Malonate decarboxylase acyl carrier protein from Neisseria sp. 3986 poses a mixed chemical problem. The site combines strands bearing small polar and charged side chains with neighbouring loops and a partly hydrophobic helical surface, so an antibody must cover nonpolar patches while replacing the water around any polar groups it buries.

Target sequence: MERFSFSMPAAGTARRHAAAGCVASGDLEILLEPAAGGCLHITVMSSVNGGRARWRALFERALSDRAVPAGRVEIHDFGATPGVVRLRLAQIFTEAGV

Starting antibody Fv: VH: QVQLVQSGAEVKKPGSSVKVSCKASGYTFSRYQYHWVRQAPGQGLEWIGYIDATIDETEYNQNFKDKATITADESTNTAYMELSSLRSEDTAFYFCARGDGFLDYWGQGTTVTVSS VL: DIQLTQSPSSLSASVGDRVTMSCKSSQSLIQFIGKADALAWYQQKPGKAPKLLIYWASRLESGVPSRFSGSGSGTDFTLTISSLQPEDIATYYCHQASEGNTFGGGTKLEIK

The two are predicted to dock like this:
């Protein structure tokens, strides 16, 4: 089990709590908790080895050119591919009213 | 309302250890990182390490990895730093600080004095 | 290891002056995520804990007077006080959180 945390600047807030994905091989479970402030904090709990640099690169590619809401994102990863991670991030922000 | 209260000043002999506490209140303890920063008399700030309470993981400045041990107790909302094998150059103010990358709230500081 | 070099080490200015101070990093501080510099500025008054002023290089912390501003990107950063006030006597530190955590050596600001 690998554990990582990341933060990034945020712009605005989400309208509601949200959840996406599922507990299944090759997927992830993702939760968003809105908060006030200027940061989005991301935590990752991964059942597979990949290292911090892999997750950093995934978030850079998925999040760098978009505004993200302030709050906390929790990711429980069960071996998701980069494409699944990007999909679930997009879903969570849509679900939260961003 | 956010508050970090550190334990009191310590006077220690060389070779001993000290454990400094940092009690948090006014927010959800497990949502943050707890950093430790030292400041020797008349000197600047030196980062020691942190515990990330969101993922229960620690990271240390290389210079302190054999000197400092950082822990947290969610049941008491308290972060700890233990310094071992104290030497006179460990005499300093020690601060705890909360953050998620940047340190938005700080404790009042704890003086640790190491002398024979 | 990322090193931060602050200059000048000390600075003296009059009330109302525009004050600038520098923080230079041995490596780029732009974090991949969000394309933002992982750089903060803190104010420390004598006998007190540091206080966060600026984060992400240029964002003003809540409750900090608007006369404080941060600028720069990559390796070169500046803290500016647009009109110096007597209560701004302090030492100012930059801090990077891109790779590990590092503080600069500080700039001590005094009023003439």
């Amino acid at each position: 089990m690998e554990r990582f945390s990341f933060s990034m600047p945020a712009a605005g807030t989400a309208r509601r709590h949200a959840a996406a994905g599922c507990v299944a091989s090759g997927d992830l479970e993702i939760l968003l908790e809105p908060a006030a402030g200027g940061c989005l904090h991301i935590t990752v709990m991964s059942s597979v080895n990949g290292g911090r640099a892999r997750w950093r690169a995934l978030f850079e590619r998925a999040l760098s050119d978009r505004a993200v809401p302030a709050g906390r994102v929790e990711i429980h990863d069960f071996g998701a591919t980069p494409g699944v991670v990007r999909l679930r991030l997009a879903q969570i922000f849509t679900e939260a009213g961003v | 309302q956010v508050q970090l209260v550190q334990s009191g000043a310590e006077v220690k002999k060389p070779g001993s250890s000290v454990k400094v506490s940092c009690k948090a209140s006014g927010y959800t303890f497990s949502r943050y990182q707890y950093h430790w920063v030292r400041q020797a008399p008349g000197q600047g700030l030196e980062w020691i390490g942190y515990i990330d309470a969101t993922i229960d993981e620690t990271e240390y400045n290389q210079n302190f990895k054999d000197k400092a041990t950082i822990t947290a107790d969610e049941s008491t909302n308290t972060a700890y730093m233990e310094l071992s094998s104290l030497r006179s150059e460990d005499t300093a103010f020690y601060f705890c600080a909360r953050g998620d990358g940047f340190l938005d709230y700080w404790g009042q500081g704890t003086t640790v004095t190491v002398s024979s | 290891d990322i090193q931060l070099t602050q200059s000048p080490s000390s600075l003296s200015a009059s009330v109302g002056d525009r004050v600038t101070m520098s923080c230079k990093s041995s490596q780029s501080l732009i974090q991949f995520i969000g394309k933002a510099d992982a750089l903060a500025w803190y104010q420390q008054k004598p006998g007190k804990a540091p206080k966060l002023l600026i984060y992400w290089a240029s964002r003003l912390e809540s409750g900090v007077p608007s006369r404080f501003s941060g600028s720069g990107s990559g390796t070169d950063f500046t803290l500016t006080i647009s009109s110096l006030q007597p209560e701004d006597i302090a030492t100012y530190y930059c801090h990077q959180a891109s790779e590990g955590n590092t503080f600069g050596g500080g700039t001590k600001l005094e009023i003439k």

All structures and binding changes here were computed from predicted interfaces, not measured. Antibody residues are marked HC (heavy chain) or LC (light chain), unmarked residues belong to the target, and numbering is sequential along each chain.

Grafting LC R59->Y onto the starting design loosened its predicted grip, so the start remained the current lead. The CDR-L2 arginine had rested against P9 and hydrogen bonded to the backbone of loop residues A10 and G38. Tyrosine kept only the proline contact, probably because a rigid ring could not deliver donors where the flexible arginine had.

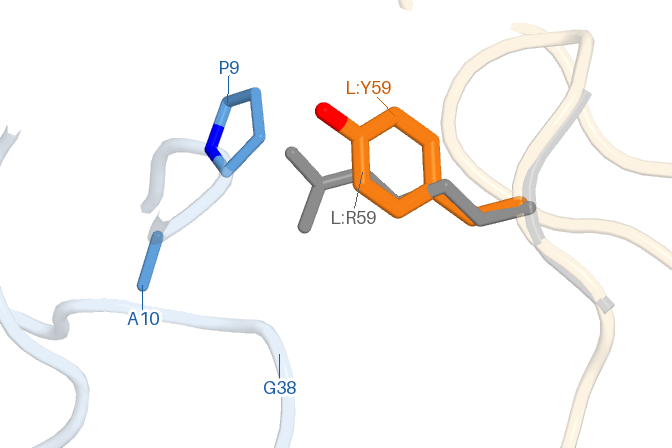
LC R59->Y, with the old side chain in gray, the new one in orange, and target residues P9, A10 and G38 in blue. Only one of the repeated predictions is pictured each time, with dashes for its possible hydrogen bonds; the text goes by what most predictions agree on, which may be fewer bonds.

HC R31->H made the binder superior in the model and became the current lead. In CDR-H1, histidine gave up arginine's salt bridge to E33, but kept the packing and backbone hydrogen bond with R72 and added a further hydrogen bond to it. A largely neutral ring may have suited that positive neighbour better than another cation.

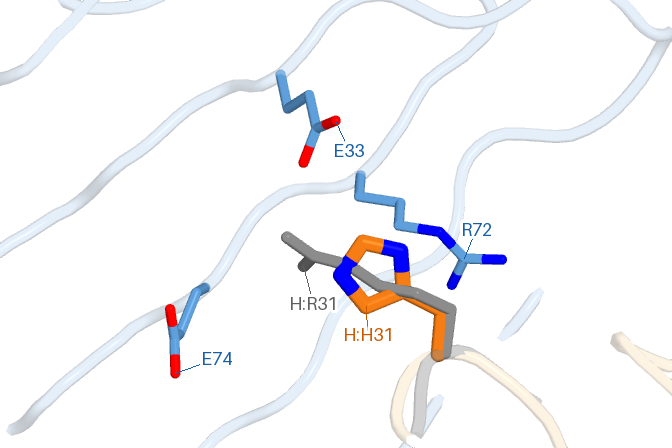
HC R31->H beside E33, R72 and E74.

Against the current lead, HC Y32->N + HC T54->I + LC E99->I was predicted to bind far more weakly. Beforehand, HC Y32 had only grazed R72, HC T54 had brushed S5, T43 and M45, and LC E99 had made no lasting contact. The mutant could not be placed reliably on the target, and those light contacts did not explain so large a loss.

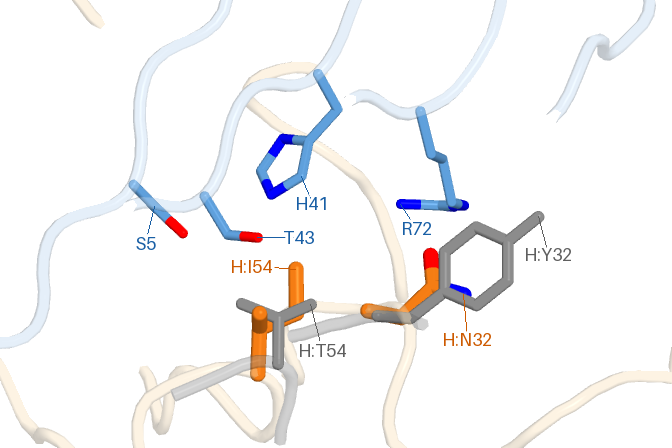
HC T54->I + HC Y32->N near S5, H41, T43 and R72.

LC S58->N yielded a binder expected to grip about as firmly, and it was not kept. Neither side chain at this CDR-L2 position engaged the target consistently.

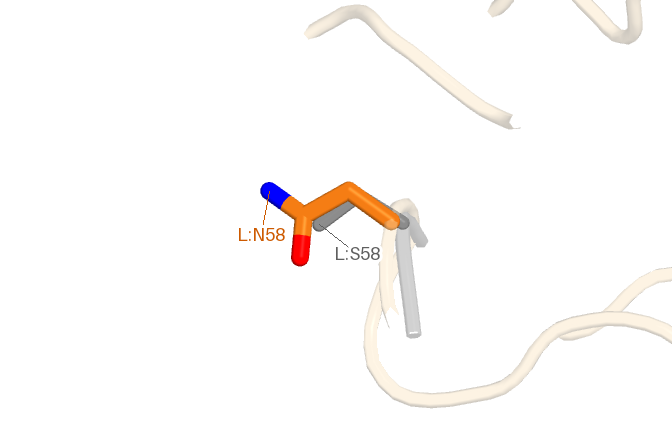
LC S58->N, with no target residue close enough to draw.

With HC I55->V + LC I33->V + LC R59->K, modelled engagement was impaired. HC I55 in CDR-H2 had covered R3, F4 and S5, whereas valine lay against R3 and T43. The CDR-L1 valine contacted S64 in place of E60, and lysine merely skimmed P9 and A10, losing arginine's bonds to the loop backbone. Each substitution shortened a contacting side chain, so lost reach was a plausible cause, though the blame could not be apportioned.

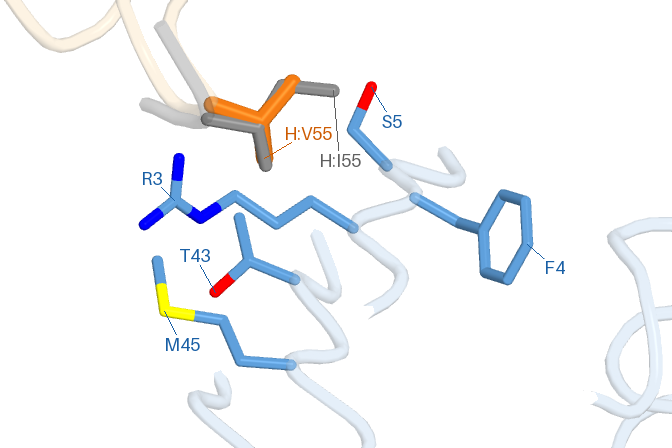
HC I55->V against R3, F4, S5, T43 and M45.

Under HC D52->L, the interaction was predicted to be disfavoured. The CDR-H2 aspartate had hydrogen bonded to S5, while leucine scarcely reached S5 and T43. HC D100 also lost its backbone bond to S7, and new contacts from HC I55 to M45 and HC E57 to S5 and R52 did not compensate. This hydroxyl-bearing patch of strand probably preferred a polar partner.

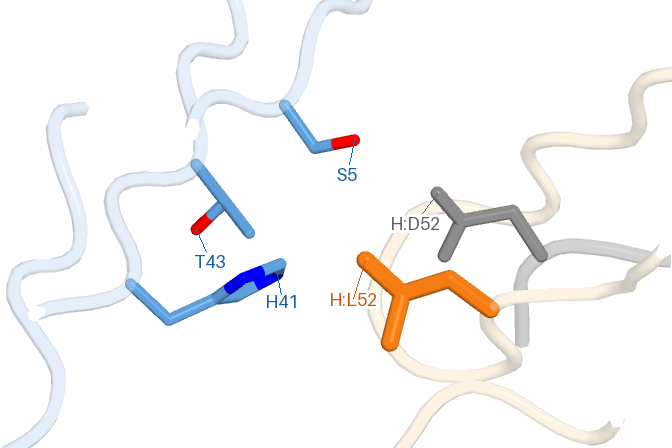
HC D52->L near S5, H41 and T43.

Introducing HC D100->S left the computed grip essentially unchanged, and the current lead stood. In CDR-H3, serine surrendered a salt bridge to R72 and a hydrogen bond to H41, but still leaned on H41 and kept the backbone bond to S7. Either the charge contributed little, or a new backbone bond from LC G34 to S64 offset its loss.

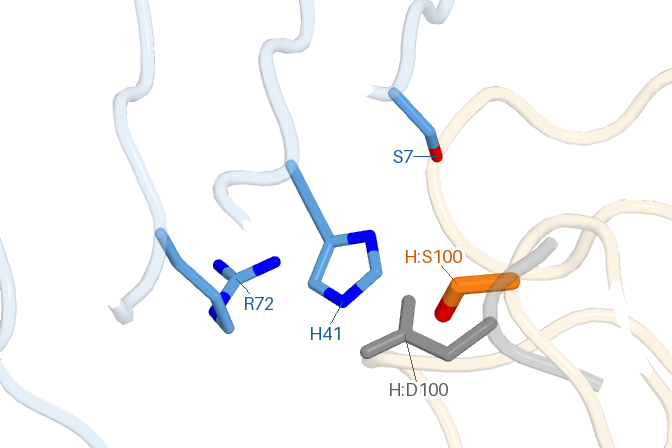
HC D100->S with S7, H41 and R72.

HC Y32->Q + HC D100->S + LC R59->Y made the binder far inferior in predicted binding. Serine and tyrosine behaved as they had alone, the latter again forfeiting the bonds to A10 and G38, and glutamine lost the faint touch of HC Y32 on R72. The penalty was larger than for LC R59->Y alone, suggesting a cost from removing the CDR-H1 ring or from the combination itself.

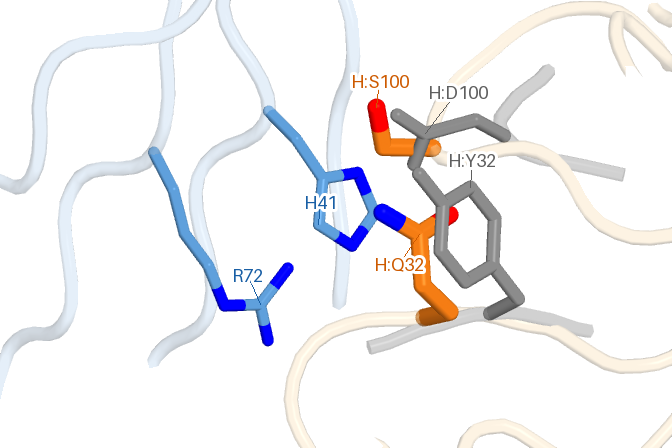
HC D100->S + HC Y32->Q beside H41 and R72.

The HC Y32->F mutant and the current lead were predicted to bind about equally, so tyrosine stayed. Phenylalanine made no persistent target contact, implying that the hydroxyl and the glancing approach to R72 were dispensable. The ring itself may have helped support the loop.

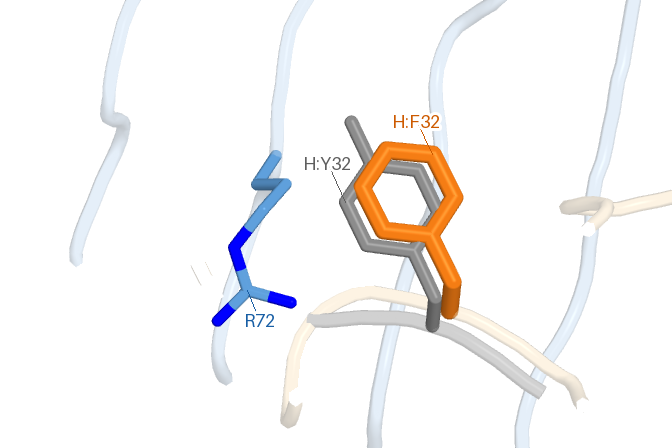
HC Y32->F near R72.

HC H31->Y + LC Q31->R + LC W56->P yielded a binder modelled to hold far less firmly, with no dependable docking arrangement. It removed both the histidine bonded to R72 and the CDR-L2 tryptophan spread across S7, M8 and P9, while LC Q31 had only brushed S7. Proline may also have distorted its loop, but no substitution was tested separately.

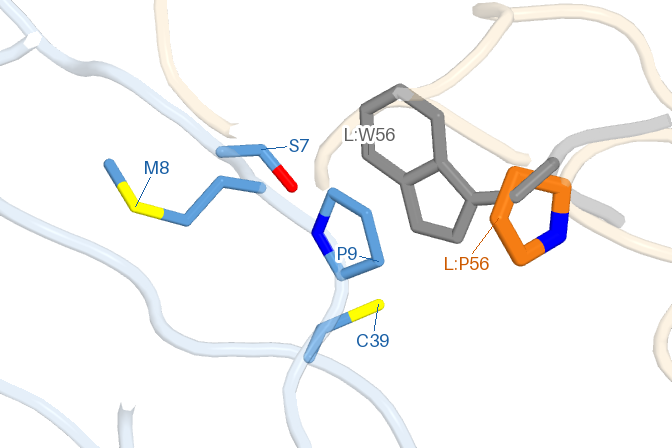
LC W56->P laid onto the earlier design's pose, with S7, M8, P9 and C39.

When the binder took on LC E99->D, predicted engagement was preserved, and the current lead was retained. Neither acid in CDR-L3 held on to the target. The backbone bond from HC D100 to S7 disappeared without evident cost, suggesting that it was not decisive alone.

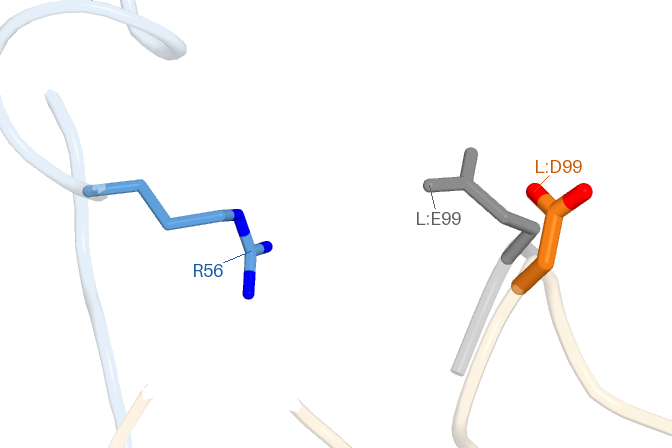
LC E99->D with target residue R56.

Under HC D56->G + HC D100->N + LC Q31->M, the computed interaction was favoured, and all three entered the current lead. In CDR-L1, methionine settled against P9, a reasonable nonpolar match, where glutamine had hardly touched S7. Asparagine kept the S7 backbone bond and H41 packing but lost the R72 salt bridge and H41 hydrogen bond. HC G56, like the aspartate before it, had no regular contact, though it may have relaxed CDR-H2.

The surroundings shifted too: HC Q33 and HC Y50 replaced HC D52 as hydrogen-bond partners of S5, and HC Q33 came to rest on H41. The gain belonged to the set as a whole.

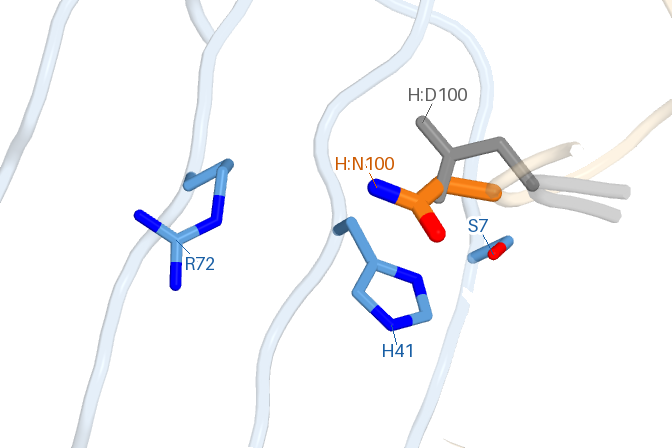
HC D100->N beside S7, H41 and R72.

Grafting HC E57->Y + LC M31->T + LC W56->V onto the current lead left its predicted grip about the same, and none was adopted. Tyrosine still covered F4 and S5, but exchanged glutamate's hydrogen bonds with S5 for one with R52. Threonine stayed on P9, and valine contacted P9 and G38 without tryptophan's M8 contact or G38 backbone bond. New bonds from HC Q33 to S7 and HC D52 to S5 may have balanced the losses.

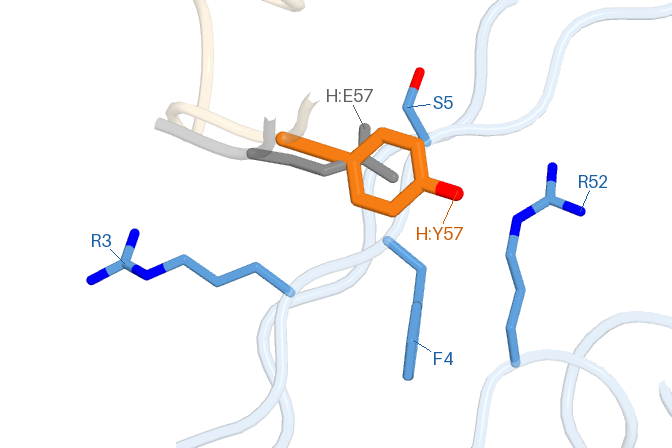
HC E57->Y among R3, F4, S5 and R52.

HC T54->R + LC S98->Y made the binder superior in modelled binding, and the pair was carried forward. Threonine had by then been lying against T43 and E74 and hydrogen bonding to R72. Arginine concentrated on the strand residue E74, adding a salt bridge to the packing, and HC E59 gained a salt bridge with R52. Charge pairing was the likelier explanation, since neither residue at the CDR-L3 position made stable contact, but an indirect contribution from tyrosine remained possible.

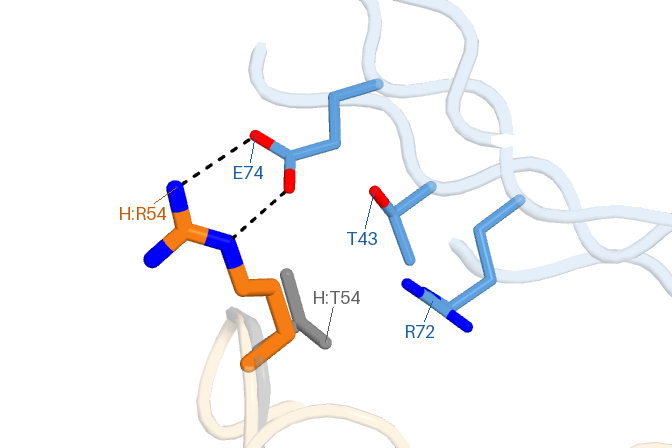
HC T54->R with T43, R72 and E74.

Compared with the current lead, HC D52->L + LC S58->N + LC A97->F was expected to bind much more weakly, and no convincing complex emerged. Leucine removed the carboxylate now bonded to H41, repeating a substitution that had been unfavourable alone. Neither light-chain position had been in steady contact, and LC S58->N had been neutral earlier, but the bulky phenylalanine may have disturbed CDR-L3.

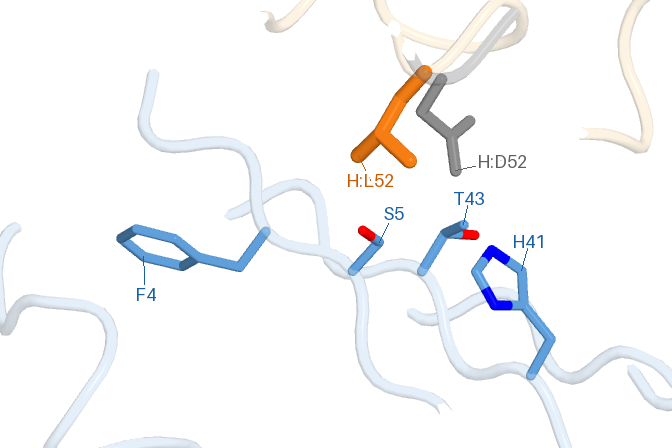
HC D52->L laid onto the earlier design's pose, near F4, S5, H41 and T43.

HC Q33->Y + HC R54->K + LC W56->Y gave a binder predicted to grip far less firmly, and its placement was uncertain. The original residues had all been engaged: glutamine with S5 and H41, arginine with E74, and tryptophan with M8, P9 and G38. Conserving charge and aromaticity at the latter two positions was not enough. A ring replacing HC Q33 may have crowded the strands, though the cause was not isolated.

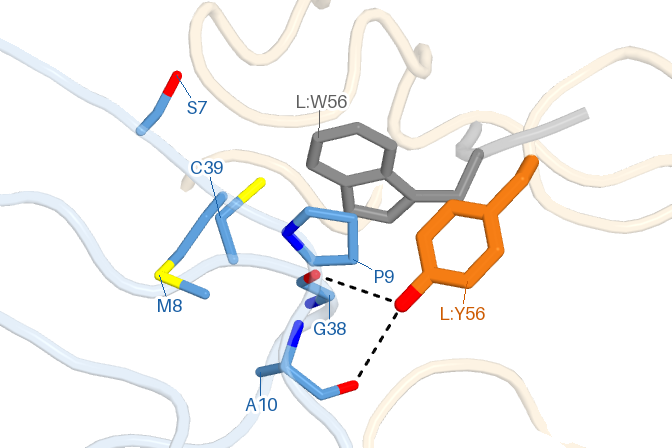
LC W56->Y near S7, M8, P9, A10, G38 and C39.

With HC D52->N + HC N100->T + LC F32->L, computed engagement was preserved, and the current lead stayed. Asparagine maintained the hydrogen bond to H41, suggesting that polarity mattered more there than charge. Threonine retained the H41 packing and made backbone bonds with both S7 and H41. Leucine in CDR-L1 kept contact with E60 but not S64, while LC M31 picked up M8.

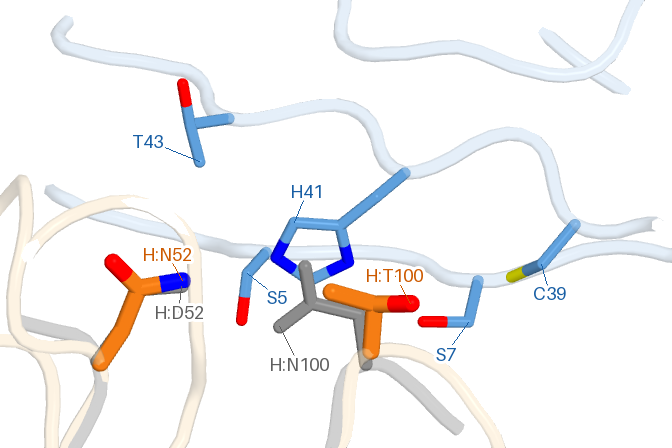
HC N100->T + HC D52->N with S5, S7, C39, H41 and T43.

The best design overall carried HC R31->H + HC T54->R + HC D56->G + HC D100->N + LC Q31->M + LC S98->Y. It was predicted to bind far better than the start, through a confidently modelled interface.

Final sequence: VH: QVQLVQSGAEVKKPGSSVKVSCKASGYTFSHYQYHWVRQAPGQGLEWIGYIDARIGETEYNQNFKDKATITADESTNTAYMELSSLRSEDTAFYFCARGNGFLDYWGQGTTVTVSS VL: DIQLTQSPSSLSASVGDRVTMSCKSSQSLIMFIGKADALAWYQQKPGKAPKLLIYWASRLESGVPSRFSGSGSGTDFTLTISSLQPEDIATYYCHQAYEGNTFGGGTKLEIK

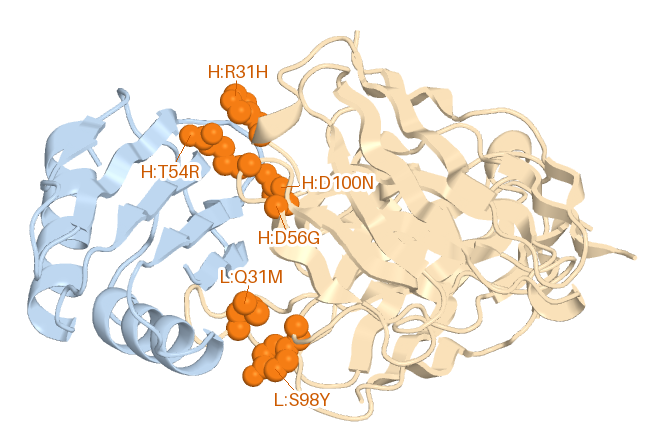
The whole final complex, with the target in pale blue, the binder in pale orange and the side chains that differ from the start as orange spheres.

Across the target's strands, the predictions favoured mostly polar heavy-chain partners: HC H31 at R72, HC Q33 and HC Y50 at S5, aspartate or asparagine at HC 52 for H41, and a small polar residue, not necessarily charged, at HC 100. The best design also paired HC R54 with E74 and HC E57 and HC E59 with R52, while HC I55 covered R3, F4, T43 and M45.

From the light chain, they favoured nonpolar cover, with LC M31 and LC W56 around P9 and LC F32 and LC I33 against the helix around E60, together with LC R59 bonding to the backbone of A10 and G38. They argued most directly against leucine at HC 52 and tyrosine at LC 59. With less certainty, because the evidence came from combined substitutions, they also disfavoured losing the ring at HC 32, placing proline at LC 56, and adding bulk at HC 33 or LC 97.